# A nanobody against a Clostridium DUF4111 protein

The target was a DUF4111 domain-containing protein from Clostridium sp. JN-9, possibly just one domain of it, and the binder was a nanobody. All structures and binding effects described here were computed, and none was measured.

Target sequence: MVTIDNATYIILNLCRVLAYVQDGLVLSKKEGGEWGLKNIHRKYQGLIKEALVCYTSDQNMIPNASLAVEYCKYMKNNIGL

Starting nanobody: QVQLQESGGGLVEAGGSLRLSCLGSGLSFSLASMGWFRQAPGKEREFVASITASGSVTNYADSVKGRFTISRDNAKNTVYLQMSSLKPEDTAVYYCAGSARKRPTVWGQGTQVTVSS

This is the structural model for those sequences.
């Protein structure tokens, strides 16, 4: 599910979707990550920060795969998927 | 062509320390995110630690937080894994991996770490 090729995309887009569902915000990927650092459970902040830094510096992310799977489940539950 | 070579593995008593090194060759080392993975017998390869290209962000598996430190020296094309408070369950082959944009992920051949009780 989460790979090096898609990790940054998945992590930041889930922040964007949750911000929209919860607060009606229409955010860029960068803005979504920044919102996530302020609003998402602290155990995922390292993952979100890494995704944000990799996205803004145009580099690949090597994700902690087990944490990324847990994050995806957590975010989908909060979004209502 | 990028190549990764791990070194520093060996046999160590529980509670001990080891420092793994991963020497990269190629034009893109300083542009690559780097990581350490490990594979114990009968288990799937698992994430240990990662570091961004500049070194600005690191992440760790829960099982190694507080005991292992990833770092890099881009001038030497080297990434390190400092392992402390080693446990028998840390016994595995440790692999270095590098990922740069528009290139396949590169894996080292692995270095064995064995932690005796």
């Amino acid at each position: 599910m989460v790979t090096i090729d898609n990790a940054t995309y998945i992590i930041l887009n889930l922040c964007r979707v949750l911000a929209y569902v919860q607060d009606g915000l229409v955010l860029s990927k960068k803005e979504g990550g920044e919102w996530g650092l302020k609003n998402i459970h602290r155990k995922y902040q390292g993952l979100i920060k890494e995704a944000l830094v990799c996205y803004t510096s145009d580099q690949n992310m090597i994700p902690n795969a087990s944490l990324a799977v847990e994050y995806c489940k957590y975010m989908k539950n909060n979004i209502g998927l | 062509q990028v190549q990764l070579q791990e070194s520093g593995g060996g046999l160590v008593e529980a509670g001990g320390s080891l420092r793994l090194s991963c020497l990269g060759s190629g034009l893109s080392f300083s542009l690559a995110s780097m990581g350490w993975f490990r594979q114990a017998p009968g288990k799937e390869r698992e994430f240990v630690a990662s570091i961004t290209a500049s070194g600005s962000v690191t992440n760790y598996a829960d099982s190694v937080k507080g005991r292992f430190t990833i770092s890099r020296d881009n001038a030497k094309n080297t990434v390190y894994l400092q392992m402390s408070s080693l446990k028998p369950e840390d016994t595995a082959v440790y692999y270095c991996a590098g990922s740069a944009r528009k290139r396949p992920t590169v894996w080292g051949q692995g270095t064995q770490v064995t932690v005796s009780s």

Residues are numbered sequentially along each chain, without an antibody numbering scheme.

The starting design sat across a target helix and the loop after it. CDR2 met the helix, with binder S50 and N59 hydrogen bonding to target E50, and binder V57 lying against target K49, E50 and V53. On the loop, target I62 was surrounded by binder S33, F37, S50 and S99, while framework F47 covered target P63 and N64. In CDR3, R101 formed a salt bridge with target D58.

Each design was made from the best one so far, called the parent, and compared with it.

## 1. S33->R and A53->R

Binder S33, in CDR1, hydrogen bonded to target Q59 and the backbone of N60, and touched I62. Binder A53, in CDR2, reached target Q59 through a backbone hydrogen bond. The double-arginine form was predicted to grip the target less tightly, and the parent stayed.

No reliable binding arrangement emerged. Long, charged side chains may have crowded the target loop, though neither mutation could be blamed individually.

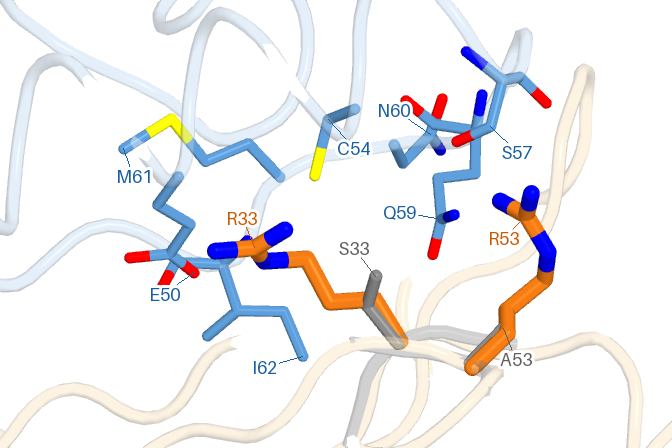
S33->R and A53->R are laid onto the parent's pose near target Q59, N60 and I62, with old side chains gray, new ones orange and target residues blue. Here and below, any dashes link polar atoms that lie close in one sampled model; the text goes by what most predictions agree on, which may be fewer bonds.

## 2. S33->T

Here only binder S33, the contact for target Q59, N60 and I62, was changed. With threonine there, the binder was expected to bind better, and this design became the parent.

T33 kept the bond to the target N60 backbone and rested against M61 as well as I62. The hydrogen bonds from binder positions 33 and 53 to target Q59 disappeared. Threonine adds a methyl while retaining a hydroxyl, and the extra nonpolar packing probably outweighed those losses.

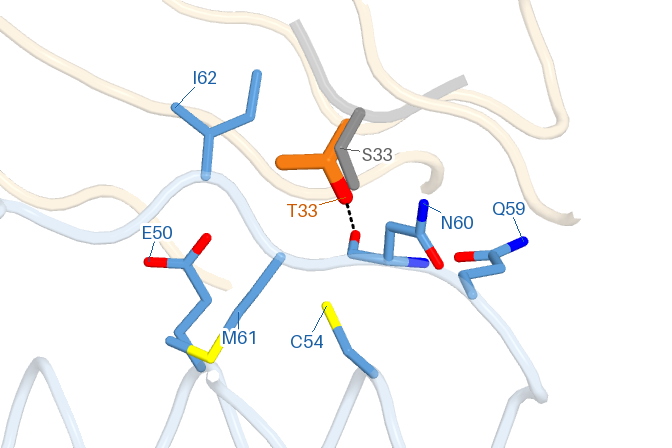
S33->T is shown beside target Q59, N60, M61 and I62.

## 3. N59->K

Binder N59, in CDR2, lay against target G46 and hydrogen bonded to both its backbone and E50. In silico, the variant's affinity fell far below the parent's, so N59 was retained.

The lysine design could not be placed with confidence. A positive charge near target E50 looks attractive, but lysine probably could not reproduce the close fit of a short amide that both donates and accepts hydrogen bonds.

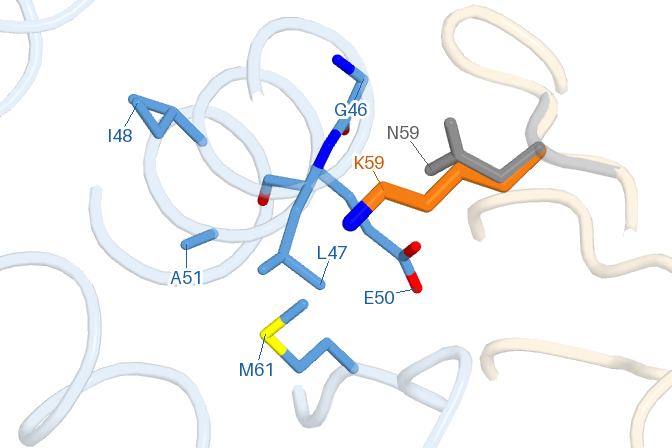
N59->K is laid onto the parent's pose near target G46, L47 and E50.

## 4. T52->N

Binder T52, also in CDR2, rested on target V53 in the helix. The mutation was computed to be strongly unfavorable for binding and was dropped.

The modelled complex was too uncertain to assign contacts. Asparagine lacks threonine's methyl and beta branch, and its polar amide may have suited this partly nonpolar spot poorly.

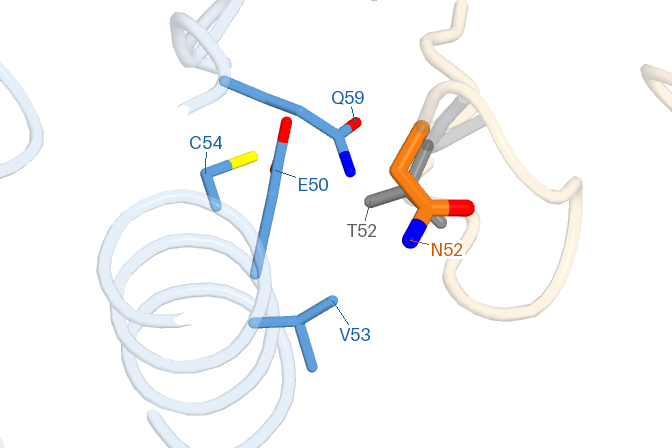
T52->N is shown with target E50, V53 and C54.

## 5. M34->Y

Binder M34, in CDR1, only grazed target I62. The tyrosine form was predicted to hold the target less tightly, leaving the parent in place.

Y34 was just as marginal a contact, so the interface did not explain the decline. This position usually points into a nanobody's core, where a bulky ring might have disturbed CDR1.

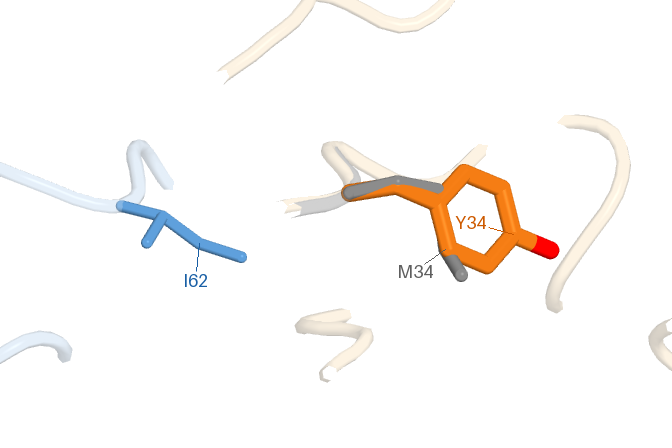
M34->Y is shown with target I62.

## 6. L31->I and S99->W

Binder L31, in CDR1, brushed target Q59. Binder S99, in CDR3, hydrogen bonded to target N60 and touched I62. With both mutations, the binder was expected to bind far worse, and neither was kept.

No dependable pose was found. Tryptophan in place of a small, closely contacting serine was the more obvious suspect, but the two changes were not separated.

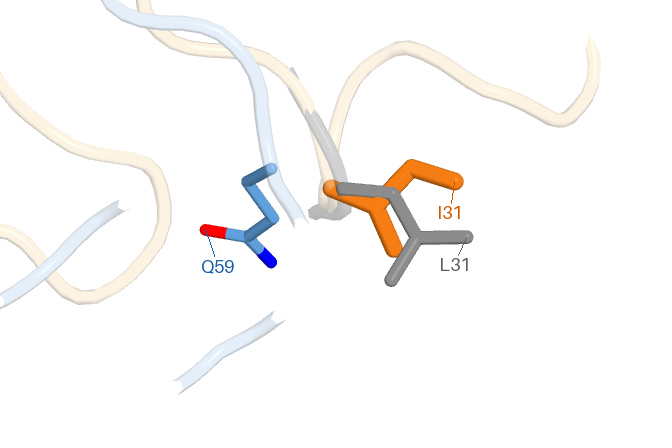
L31->I is laid onto the parent's pose near target Q59.

## 7. T33->S and R101->S

Binder T33 contacted target N60, M61 and I62, while binder R101 lay along target D58 and Q59 and paired with the D58 charge. The variant's computed affinity declined relative to the parent's, so T33 and R101 stayed.

S33 regained its bond to target Q59 but lost the M61 packing. S101 made only faint contact with target D58 and N60, with no salt bridge. Either loss could have contributed.

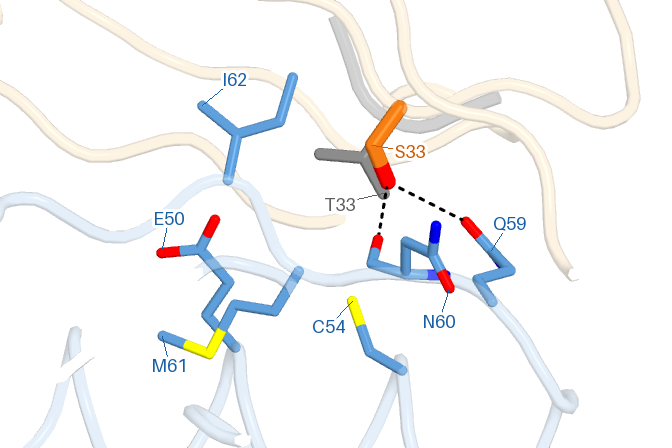
T33->S is shown beside target Q59, N60, M61 and I62.

## 8. T52->V

Binder T52, which rested on target V53, had its hydroxyl exchanged for a methyl. The predicted effect on binding was favorable, and this design became the parent.

V52 sat against target E50 instead. Taken with the asparagine result, this suggested that the position preferred a compact, branched, nonpolar side chain. Even a glutamate offers carbon atoms to pack against, and valine may have avoided the cost of burying a hydroxyl.

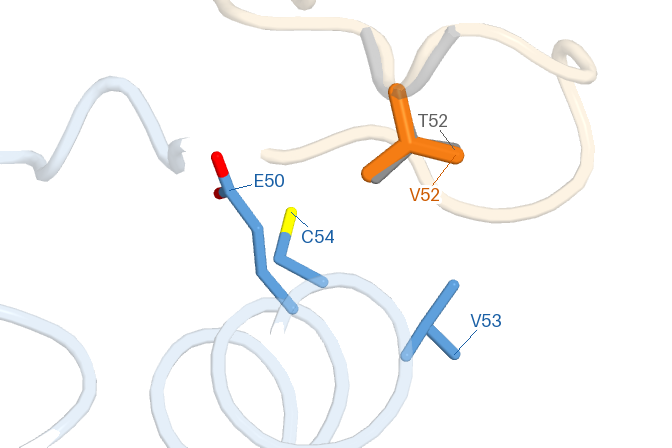
T52->V is shown with target E50, V53 and C54.

## 9. N59->Y

Binder N59 still bridged the target G46 backbone and E50. The tyrosine form was predicted to grip the target far less tightly and was set aside.

As with lysine, no trustworthy pose resulted. Two chemically different, larger residues had now fared badly, which implied that both the size and the hydrogen bonding of asparagine suited this close approach to the helix.

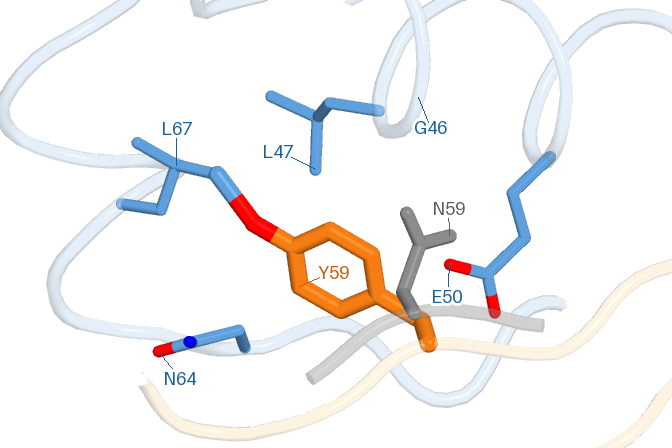
N59->Y is shown near target G46, E50 and N64.

## 10. L31->R and R101->E

Binder L31 made only slight contact with target Q59. Binder R101 ran along target D58, Q59 and N60 and formed the salt bridge. With these mutations, the binder was expected to bind better, and both passed into the new parent.

The contacts did not explain the gain. R31 merely skimmed target S57, D58 and Q59, while E101 put a negative charge close to target D58. A helpful mutation might have been masking a harmful one, but this design alone could not tell.

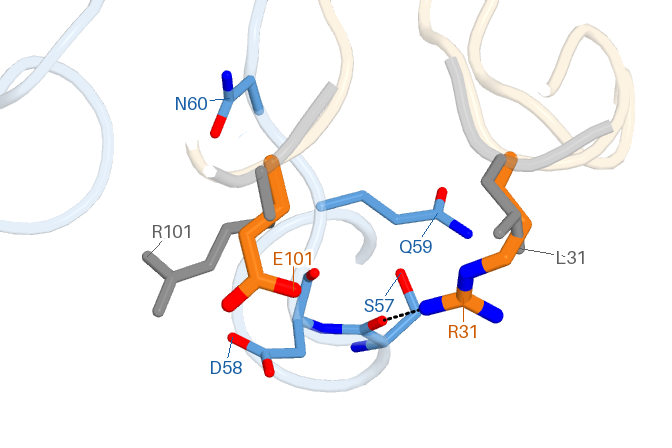
L31->R and R101->E are shown with target S57, D58, Q59 and N60.

## 11. S99->A

Binder S99 hydrogen bonded to target N60 and touched I62. In silico, the alanine variant's affinity was about level with the parent's, and S99 was retained.

A99 lost that bond but nestled against target N60 and I62, and the backbone of binder A53 again bonded to target Q59. The serine hydroxyl therefore seemed dispensable.

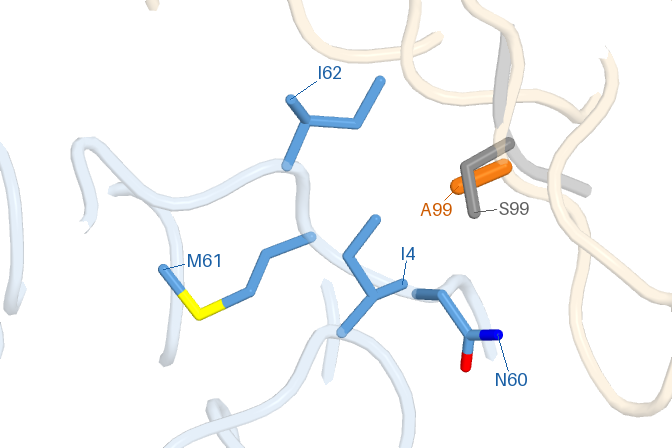
S99->A is shown with target I4, N60 and I62.

## 12. S50->W and A100->H

Binder S50, in CDR2, hydrogen bonded to target E50 and touched I62. Binder A100, in CDR3, bonded to target N60 through its backbone. Together the mutations were computed to be highly unfavorable for binding, and the parent stood.

This design had no well-defined position on the target. Tryptophan may have been too large for the space between target E50 and I62, although a contribution from histidine could not be excluded.

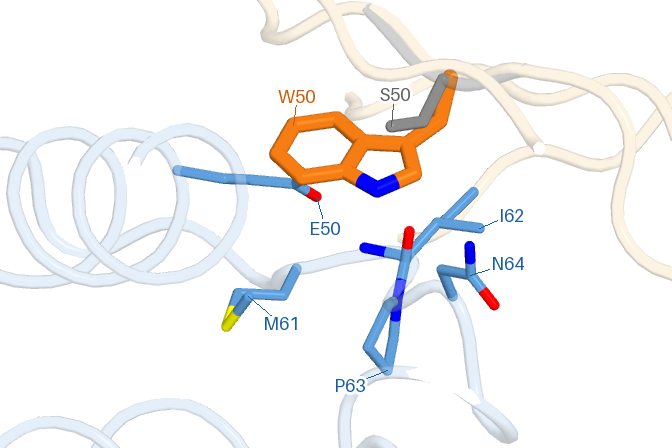
S50->W is laid onto the parent's pose near target E50 and I62.

## 13. A100->R

Binder A100, with its backbone bond to target N60, was mutated alone. The arginine form was predicted to hold the target about as tightly, so the parent was unchanged.

R100 preserved that bond, while binder S99 shifted its hydrogen bond to the target N60 backbone and packed against that residue. Because position 100 interacted through its main chain, the added side chain probably mattered little.

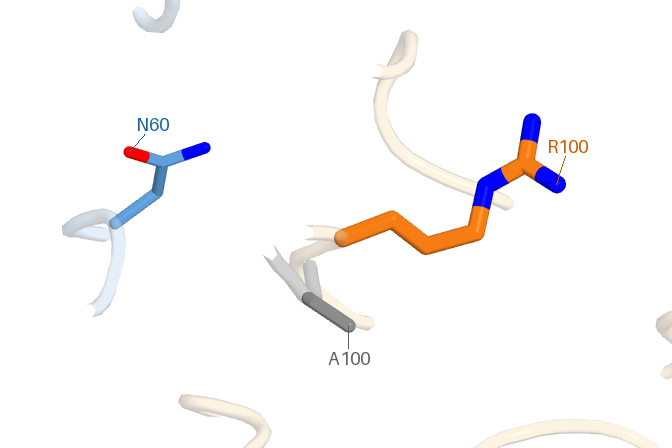
A100->R is shown beside target N60.

## 14. S99->T

Binder S99, the neighbor of target N60 and I62, gained a methyl. The resulting binder was expected to bind about equally well, and serine stayed.

T99 kept the hydrogen bond and lay against target I4, N60 and I62, while binder F47 also reached target I62. More contacts brought no clear benefit. Serine, alanine and threonine appeared interchangeable here, perhaps because all are small.

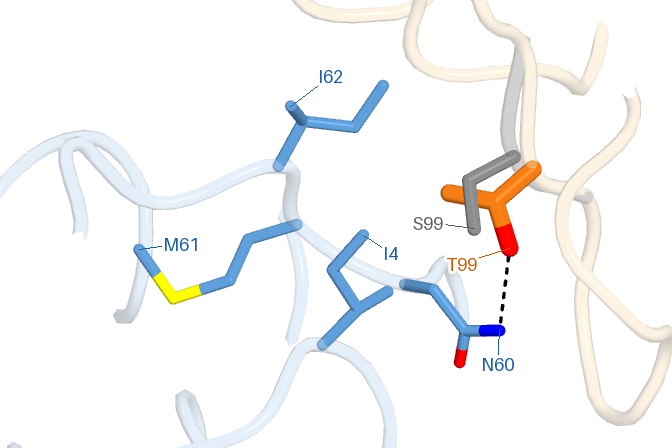
S99->T is shown with target I4, N60 and I62.

## 15. S50->W and A100->T

Binder S50 contacted target E50 and I62, and the backbone of binder A100 bonded to target N60. The variant's modelled affinity dropped far below the parent's, and both mutations were discarded.

The nanobody adopted a different pose, with W50 against target I4 and T100 scarcely reaching target N64. Both designs containing W50 had fared badly, whereas position 100 had tolerated arginine. That cast suspicion on tryptophan, though it was never tried alone.

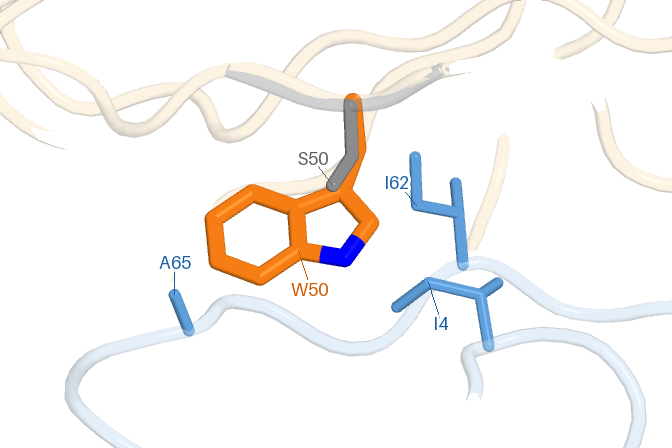
S50->W is shown with the parent laid onto the new pose, near target I4, I62 and A65.

## 16. E101->R

Binder E101 sat near the like charge of target D58. Restoring arginine was predicted to favor binding, and this design became the parent.

R101 recovered the salt bridge and its packing along target D58, Q59 and N60, which likely explained the gain. The result differed from design 8 only by L31->R and had surpassed it through successive improvements. R31 thus appeared beneficial in itself, perhaps through longer-range attraction to target D58, and had probably masked a cost of E101 in design 10.

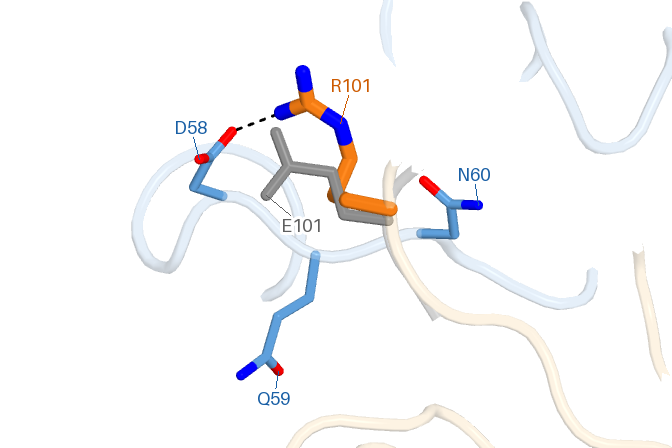
E101->R is shown with target D58, Q59 and N60.

## What this target wants from a binder

Design 16 was the best overall, carrying L31->R, S33->T and T52->V. It had a confidently modelled interface and was predicted to bind far better than the starting nanobody.

Final sequence: QVQLQESGGGLVEAGGSLRLSCLGSGLSFSRATMGWFRQAPGKEREFVASIVASGSVTNYADSVKGRFTISRDNAKNTVYLQMSSLKPEDTAVYYCAGSARKRPTVWGQGTQVTVSS

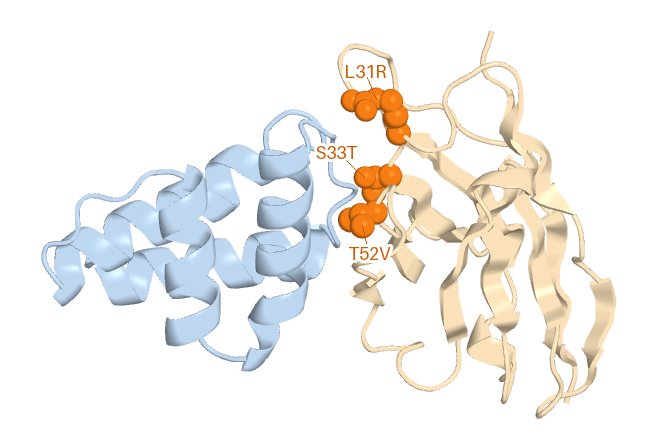
The final complex is shown with the target pale blue, the binder pale orange and side chains that differ from the start as orange spheres.

At the target helix, the predictions favored binder N59 for hydrogen bonds to target G46 and E50, and compact, nonpolar valine at binder position 52. Small binder S50 also bonded to target E50 in the best design.

At the target loop, they favored threonine at binder position 33, against target M61 and I62, and arginine at 101, opposite target D58. Arginine at binder position 31 also seemed helpful despite little direct contact. Binder position 99 accepted small residues, and 100 accepted alanine or arginine. Binder F37, F47 and V57 supplied packing but were never varied.

The predictions argued against lysine or tyrosine at binder position 59, asparagine at 52, tyrosine at 34 and glutamate at 101. Bulky residues at binder positions 33, 50, 53 and 99 also looked risky, although that evidence came only from paired mutations.